# Nanobody design against a Caulobacter DUF2147 domain

A lone helical arginine stands out at this site on a DUF2147 domain-containing protein from Caulobacter, surrounded by strands and loops rich in aromatic side chains. All structures and outcomes here are computed predictions, which real binding may not follow.

Target sequence: METPMLALLLAVSLQAAAPLAGDWVVDLSAKPDQPYFKGMSLRLEADGRVTGSFYDSEIQAGRWKTSKGRTCASFRTTDGQGPYHTSVCQVAEGLEGQTWAEHRNFVFIWRAKPATEADRKAKWW

Starting nanobody (VHH): QVQLQESGGGLVQPGGSLRLSCTASESLSDLDYMGWYRQISGKERELVARIWMIGDYTDYSDSVKGRFTITRDNTKNTVYLQMNSLKRGDTAVYYCNAVLKRRGKVYDIWGQGTQVTVSS

The predicted pose of the binder on its target:
Amino acid sequence: METPMLALLLAVSLQAAAPLAGDWVVDLSAKPDQPYFKGMSLRLEADGRVTGSFYDSEIQAGRWKTSKGRTCASFRTTDGQGPYHTSVCQVAEGLEGQTWAEHRNFVFIWRAKPATEADRKAKWW
Amino acid sequence: QVQLQESGGGLVQPGGSLRLSCTASESLSDLDYMGWYRQISGKERELVARIWMIGDYTDYSDSVKGRFTITRDNTKNTVYLQMNSLKRGDTAVYYCNAVLKRRGKVYDIWGQGTQVTVSS
């Protein structure tokens, strides 16, 4: 019965892929009573590229890696005047990330949860 | 189309205070930022203050920092500019501005302006 153990290990290995991938609602709210949300779509390629969008901007130069038990990505977006740099990791409750708006001189720390069908229909998506 | 309605301008003595209001026709959560520019007679419009809908981030020009405060009230779709310690050099037409990005397009929207005059 050695084949079932090998197949199980291989199956588990194959099923662990793409933990960051998918559609996400990013919570950018300043205060609990001032909600501000934006959509994020991430596609993780086998060669380590990340494609998709964040804040209605195409992801550029995106890379992802699993290391030391953590799966994280880094990428760039733009507001038309300069770069936003994002780092994001998978955590137990979804995603945790931060974005450095270099040309605006601020950093924004955020969390994200999986998007629902209703979220994808929202004005802010 | 987002519309902006300004109010609160007027005549005030040096050292006095005014509060400008700007109400958007849509939720502030649909915008990237709102702010105030001013046009001093004979000069180009210049940034006065800006509030980003992301977080609590605000910008001020050096000439107003410490005297002016920009705030927002999402329940009224309104941004306020509290102007304290006004100087004769603050006399200008003040314009509310809003910017949003929607489906890859940037929309830059302006109010009609409100006059602020600082004079004895």
């Amino acid at each position: 019965m050695e084949t079932p153990m090998l197949a199980l290990l291989l199956a588990v290995s194959l099923q662990a892929a793409a933990p960051l991938a998918g559609d996400w609602v990013v919570d950018l709210s300043a205060k609990p009573d001032q909600p501000y949300f934006k959509g994020m779509s991430l596609r993780l390629e086998a060669d380590g590229r990340v494609t998709g969008s964040f804040y209605d901007s195409e992801i550029q130069a995106g890379r992802w890696k699993t290391s030391k038990g953590r799966t994280c990505a880094s990428f760039r977006t733009t507001d038309g005047q300069g770069p936003y740099h994002t780092s994001v990791c998978q955590v137990a409750e979804g995603l945790e990330g931060q974005t450095w708006a270099e040309h605006r001189n601020f950093v924004f720390i955020w969390r994200a949860k999986p998007a629902t069908e209703a979220d994808r229909k929202a004005k802010w998506w | 189309q987002v519309q902006l309605q300004e109010s609160g301008g007027g005549l005030v003595q040096p050292g006095g205070s005014l509060r400008l209001s700007c109400t958007a026709s849509e939720s502030l959560s649909d915008l990237d930022y709102m702010g105030w520019y001013r046009q001093i007679s004979g000069k180009e419009r210049e940034l006065v203050a800006r509030i980003w809908m992301i977080g609590d981030y605000t910008d001020y020009s050096d000439s107003v920092k410490g005297r002016f405060t920009i705030t927002r009230d999402n329940t009224k779709n309104t941004v306020y500019l509290q102007m304290n310690s006004l100087k004769r050099g603050d006399t200008a037409v003040y314009y509310c501005n809003a910017v949003l990005k929607r489906r890859g397009k940037v929309y830059d929207i302006w109010g009609q302006g409100t006059q602020v005059t600082v004079s004895s």

Numbering runs sequentially along each chain, with no antibody scheme. Every mutation is in the nanobody, and each mutant is compared with the reference, the best design so far.

## M53F, G55L, Y57K, V106L

Together, M53F, G55L, Y57K and V106L score above the starting design and form the new reference. In CDR2, G55 only grazes the target, whereas leucine packs against target L28 and F108 and shares a backbone hydrogen bond with L28. Covering this hydrophobic patch is the likeliest gain. F53 still rests on target Y36, K57 keeps the tyrosine's contacts with target F106 and the R104 backbone, and L106 in CDR3 finds no steady partner.

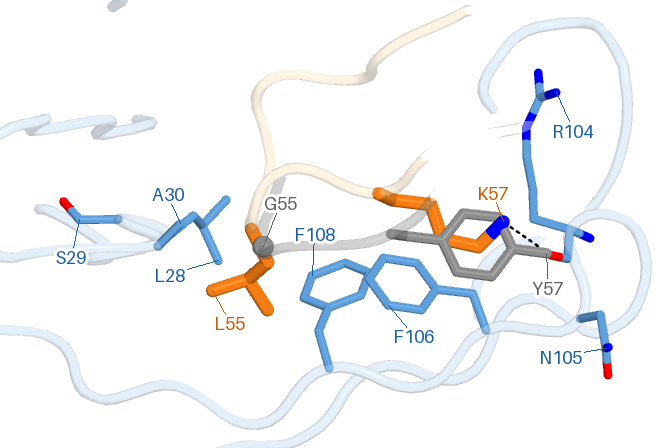
G55L and Y57K near target L28, R104, F106 and F108, with old side chains gray, new ones orange and target residues blue. In every panel, a dashed line is a polar contact in that particular model; the discussion ignores those that don't recur across predictions.

## K101F, R102W

The CDR3 pair K101F and R102W scores far below the reference. K101 had packed on target D56 and hydrogen-bonded to its backbone, while R102 only brushed the target. The mutant cannot be placed reliably, perhaps because large rings suit this polar, acidic loop less well than flexible, positive side chains.

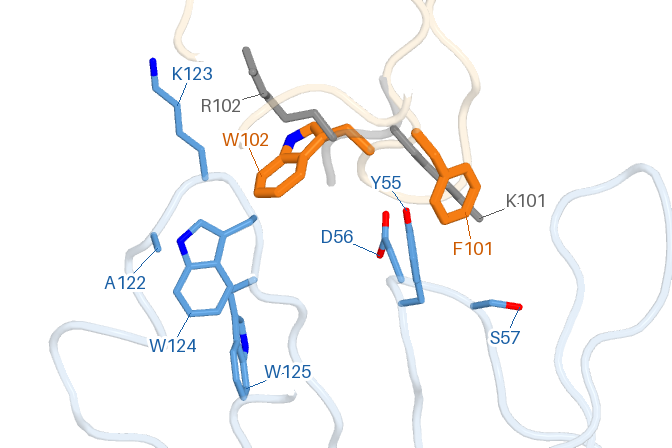
K101F and R102W, laid onto the earlier design's pose, near target Y55, D56 and K123.

## W52F, R103S

W52F with R103S is predicted to boost binding, and both are carried forward. The smaller ring at CDR2 position 52 still lies against target R104. In CDR3, R103 had reached the backbone of target W125; serine instead bonds through its own backbone to target D56. Nanobody K101 trades its D56 hydrogen bond for bonds to the backbones of target Y55 and T78, so CDR3 may simply sit better.

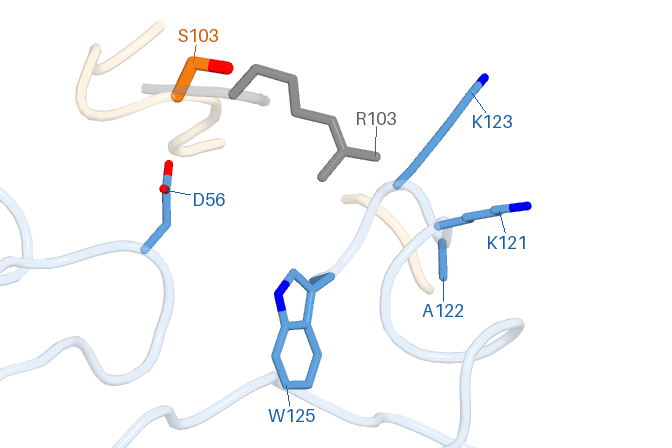
R103S with target D56, K123 and W125.

## L28P, I54A, L55G, L106I

With L28P, I54A, L55G and L106I, the nanobody is predicted to bind much more weakly. I54 had nestled among target L28, Y36, Y55, F106 and F108, and alanine no longer reaches Y55 or F106. G55 keeps its backbone hydrogen bond but gives up the leucine's packing. Positions 28 and 106 are marginal before and after, which points to lost hydrophobic bulk in CDR2.

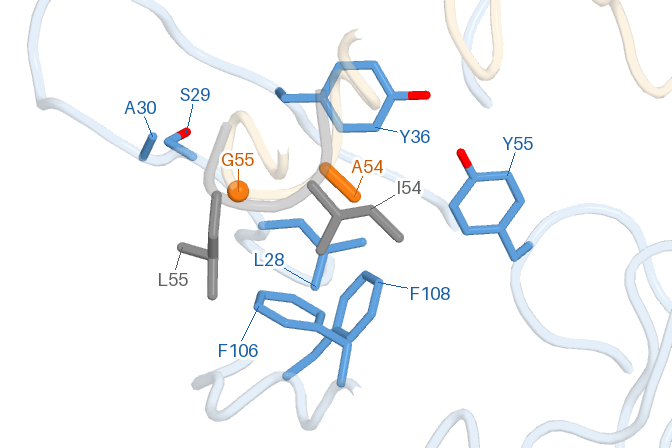
I54A and L55G among target L28, Y36, Y55, F106 and F108.

## D32Y, R50N

Combining D32Y and R50N gives a mutant that scores above the reference and replaces it. In CDR1, D32 had contacted target Y55. Tyrosine extends further, packing on target Y55 and D79 and hydrogen-bonding to D79 and Y84. Meanwhile, R50N removes a positive CDR2 charge close to target R104 without adding a steady contact. Better fit and reduced repulsion could both contribute.

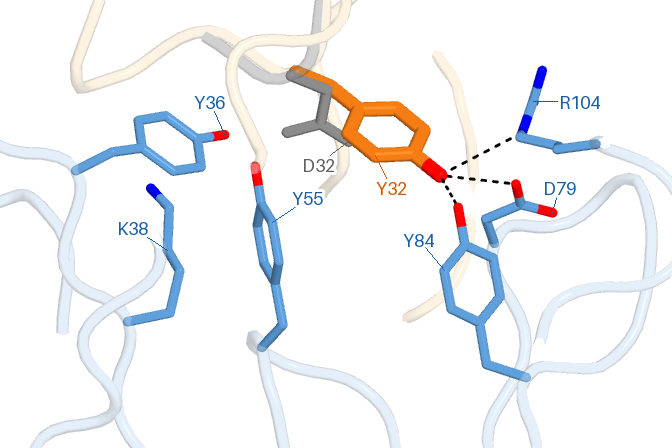
D32Y beside target Y55, D79 and Y84.

## L55G, L106I

L55G plus L106I is predicted to diminish binding sharply. Glycine loses the packing on target L28 and F108 and, this time, the backbone hydrogen bond too. In CDR3, L106 had settled against target D79 and Q81, whereas isoleucine only skims D79. This strengthens the case for leucine at 55, though either loss could matter.

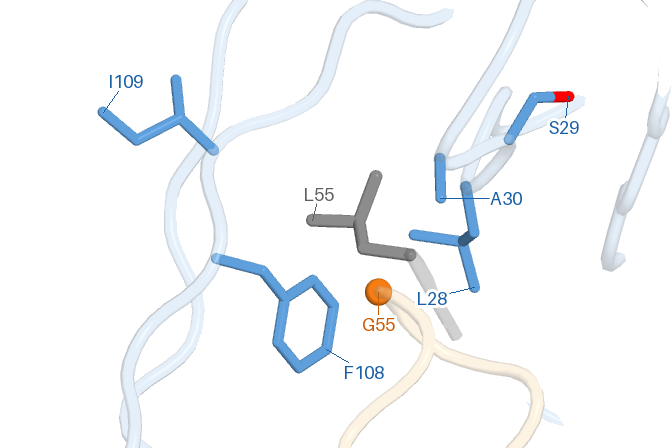
L55G near target L28, A30 and F108.

## Y32D, L55G, K57Y, S103R

Restoring the starting residues through Y32D, L55G, K57Y and S103R scores far below the reference. D32 gains a salt bridge with target K38 but abandons D79 and Y84, and G55 again leaves the hydrophobic patch. Y57 hydrogen-bonds to the backbone of target V107 in place of R104, and R103 keeps only part of the bonding to target D56. The new charge pair apparently cannot offset these losses.

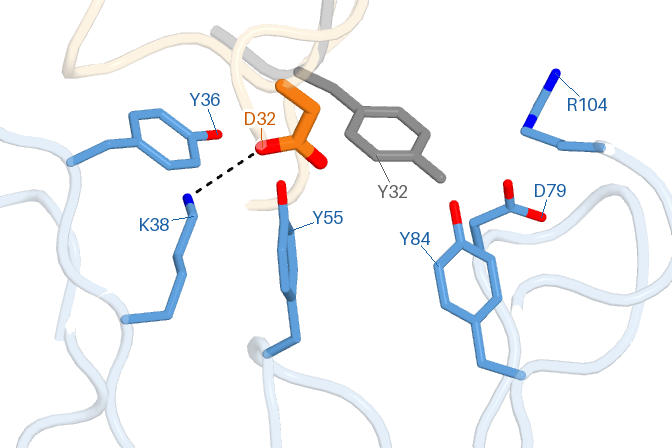
Y32D with target K38, Y55, D79 and Y84.

## S29Q, D56Y

The mutant carrying S29Q and D56Y is predicted to bind far more weakly. In CDR1, glutamine gives up the serine's hydrogen bond to the backbone of target P35 and leans on target Y36 and W124. In CDR2, Y56 keeps the aspartate's contact with target A30 and adds Q34. These contacts do not explain so large a drop.

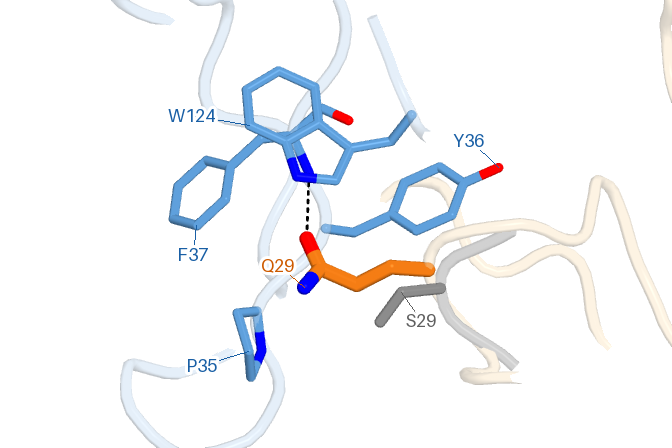
S29Q near target P35, Y36 and W124.

## Y32D, K57L, K101R, S103R

Y32D, K57L, K101R and S103R together score below the reference. D32 again falls short of target D79 and Y84. L57 packs on target F106, but its nonpolar side chain cannot hydrogen-bond to the R104 backbone. R101 stays against target D79 while losing Y55 and S57, and R103 keeps part of the link to target D56. Several lost polar contacts probably add up.

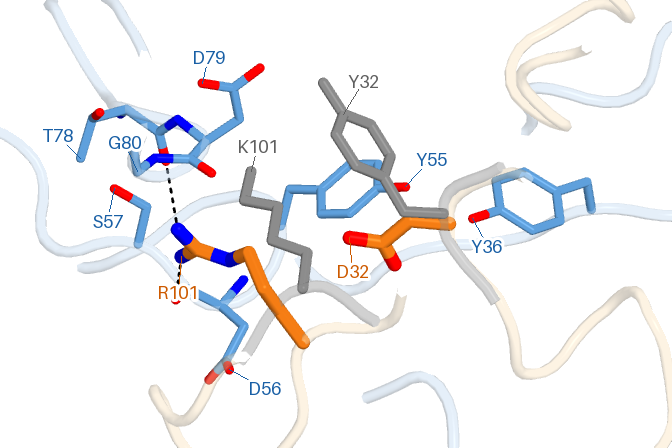
K101R and Y32D around target Y55, D56, T78 and D79.

## F53M, I54F

Making F53M and I54F in CDR2 is predicted to diminish binding. M53 still lies on target Y36, and F54 keeps the isoleucine's partners except target Y55. Nanobody Y32 also loses target D79, suggesting that a rigid ring at 54 shifts the neighboring loop.

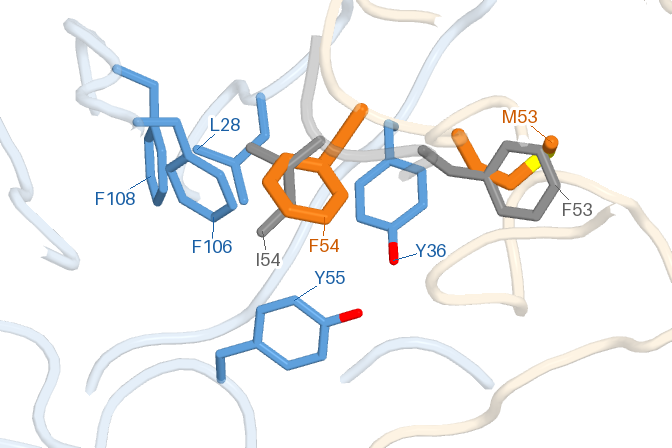
I54F and F53M against target L28, Y36, Y55, F106 and F108.

## L28F, D30N, S103H, L106S

With L28F, D30N, S103H and L106S, the mutant is predicted to bind more tightly and becomes the reference. In CDR1, N30 still packs on target K123 but exchanges the salt bridge for a hydrogen bond to the backbone of target W124. In CDR3, S106 replaces packing with side-chain and backbone hydrogen bonds to the backbone of target D79. F28 remains peripheral and H103 preserves the bonds to target D56, so the new backbone bonding is a plausible source of the gain.

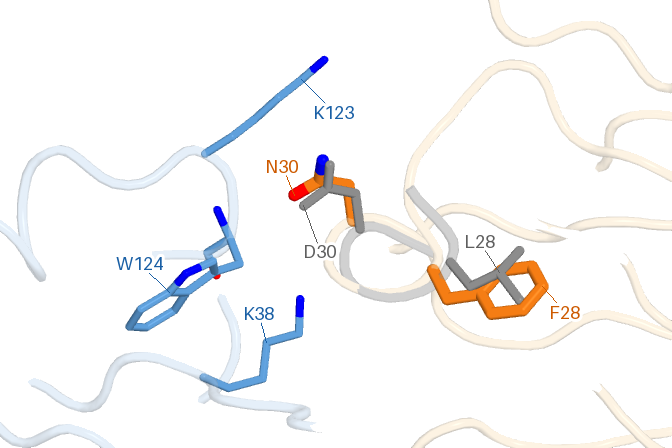
D30N and L28F near target K38, K123 and W124.

## F28L, F52W, F53R, L55G

The combination of F28L, F52W, F53R and L55G scores far below the reference. Its placement is too uncertain to assign contacts. L28 and W52 both occur in earlier references, so suspicion falls more on removing the leucine from target L28 and F108, and on putting a charge where F53 met target Y36.

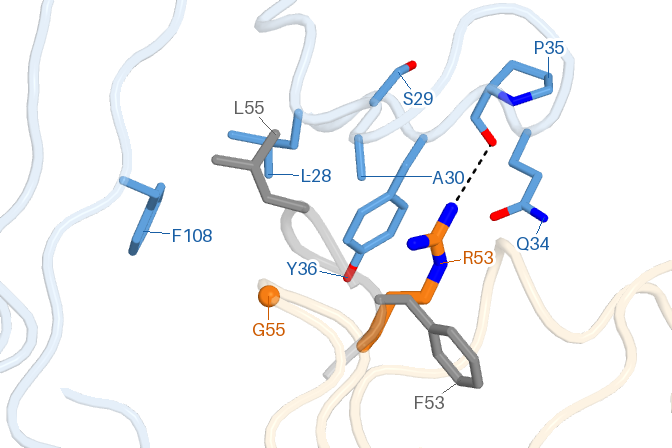
L55G and F53R with target L28, Y36 and F108.

## E26D, Y32L, F52Y, F53Y

Introducing E26D, Y32L, F52Y and F53Y is predicted to weaken binding. In CDR1, the shorter D26 loses the salt bridge to target K123, and L32 only brushes the residues the tyrosine engaged. Y53 stays on target Y36 and Y52 adds a hydrogen bond to target R104, seemingly too little to compensate.

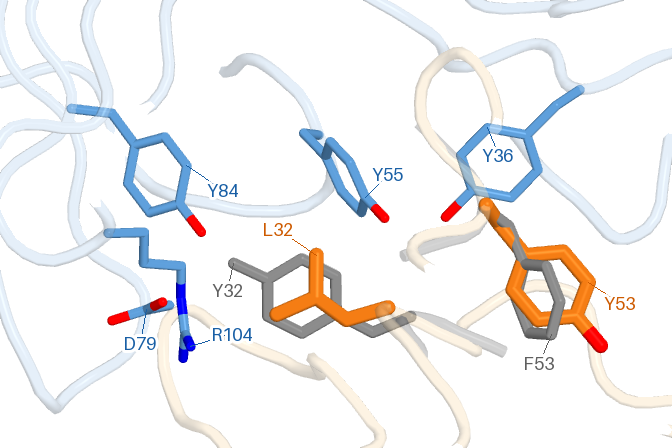
Y32L and F53Y among target Y36, Y55, D79 and Y84.

## N30Q, F53L, K101Y, S106K

When N30Q, F53L, K101Y and S106K are combined, the design scores far below the reference. The replaced residues had contacted target K123, W124, Y36, Y55, T78 and D79, and no dependable pose emerges without them. As with K101F, a ring in place of the lysine is suspect, but neither mutation is tested alone.

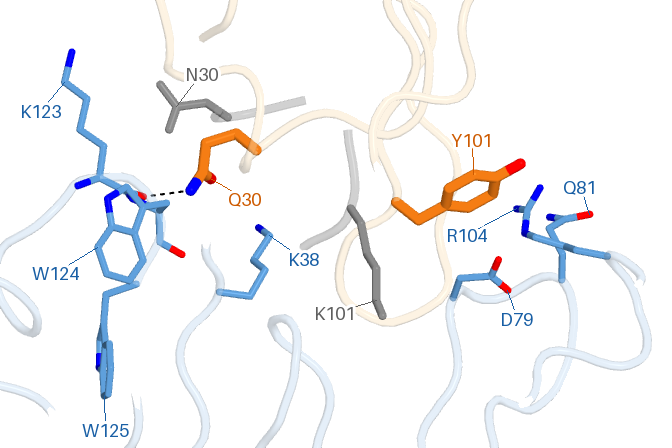
K101Y and N30Q with target D79, K123 and W124.

## S29Y, N30Y, Y33Q, F52Q

S29Y, N30Y, Y33Q and F52Q are predicted to diminish binding greatly. Y29 moves to target Q34 and P35, while Y30 takes over its backbone bond to target K38 and packs on K123 and W124. Nanobody Y32 swings from target Y55 and D79 toward R104, so the added bulk seems to push CDR1 out of register. Q33 loses a faint touch on target R104, and Q52 replaces ring packing there with a hydrogen bond.

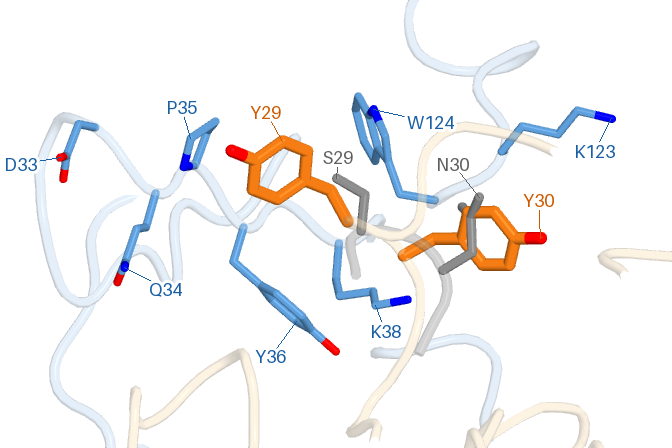
N30Y and S29Y near target Q34, P35, K38, K123 and W124.

## Y32M, F52E, I54M, S106H

A mutant with Y32M, F52E, I54M and S106H is predicted to bind much more weakly. E52 trades ring packing for a salt bridge with target R104, but M32 loses the tyrosine's packing and hydrogen bonds, M54 misses target F106, and H106 lets go of the target D79 backbone. Nanobody L55 also slips off target L28. Lost fit appears to outweigh the matched charges.

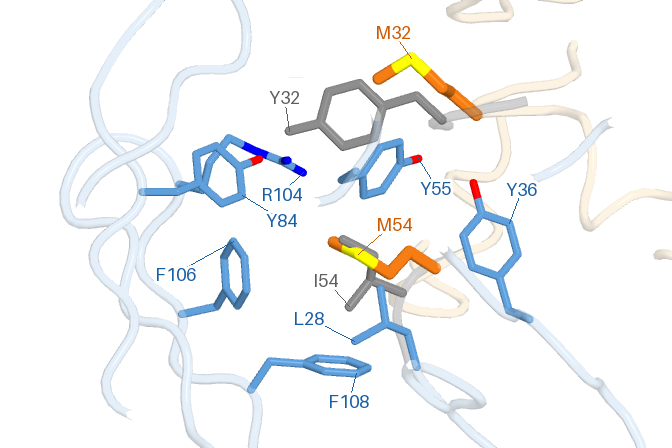
I54M and Y32M among target L28, Y36, Y55, Y84 and F106.

## The resulting design

The best design is the reference completed by L28F, D30N, S103H and L106S. It scores far above the starting nanobody, with a confidently predicted interface.

Final sequence: QVQLQESGGGLVQPGGSLRLSCTASESFSNLYYMGWYRQISGKERELVANIFFILDKTDYSDSVKGRFTITRDNTKNTVYLQMNSLKRGDTAVYYCNAVLKRHGKSYDIWGQGTQVTVSS

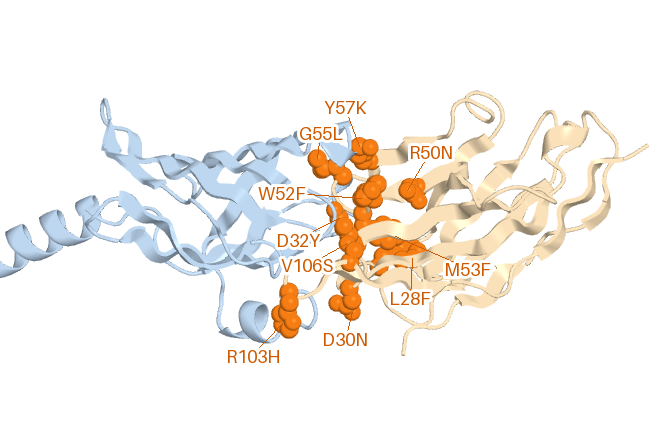
The whole final complex, with the target pale blue, the nanobody pale orange and side chains that differ from the start as orange spheres.

## What this target wants

Because mutations come in groups, single-position preferences are inferences. The predictions favor a hydrophobic CDR2, with branched aliphatic I54 and L55 covering the patch around target L28 and F108, and F53 on target Y36. Near target R104, they favor a phenyl ring at 52, no positive charge at 50, and K57 bonding to the backbone.

In CDR1, they favor a tyrosine at 32 that reaches target Y55, D79 and Y84, small polar residues at 29 and 30, and E26 paired with target K123. In CDR3, they favor K101 against target Y55 and D79, with positions 103, 104 and 106 hydrogen-bonding along the target's D56 and D79 loops.

The predictions argue against glycine at 55, rings at 101, bulky residues at 29 and replacing I54 or Y32. They also disfavor giving up close packing for a new salt bridge.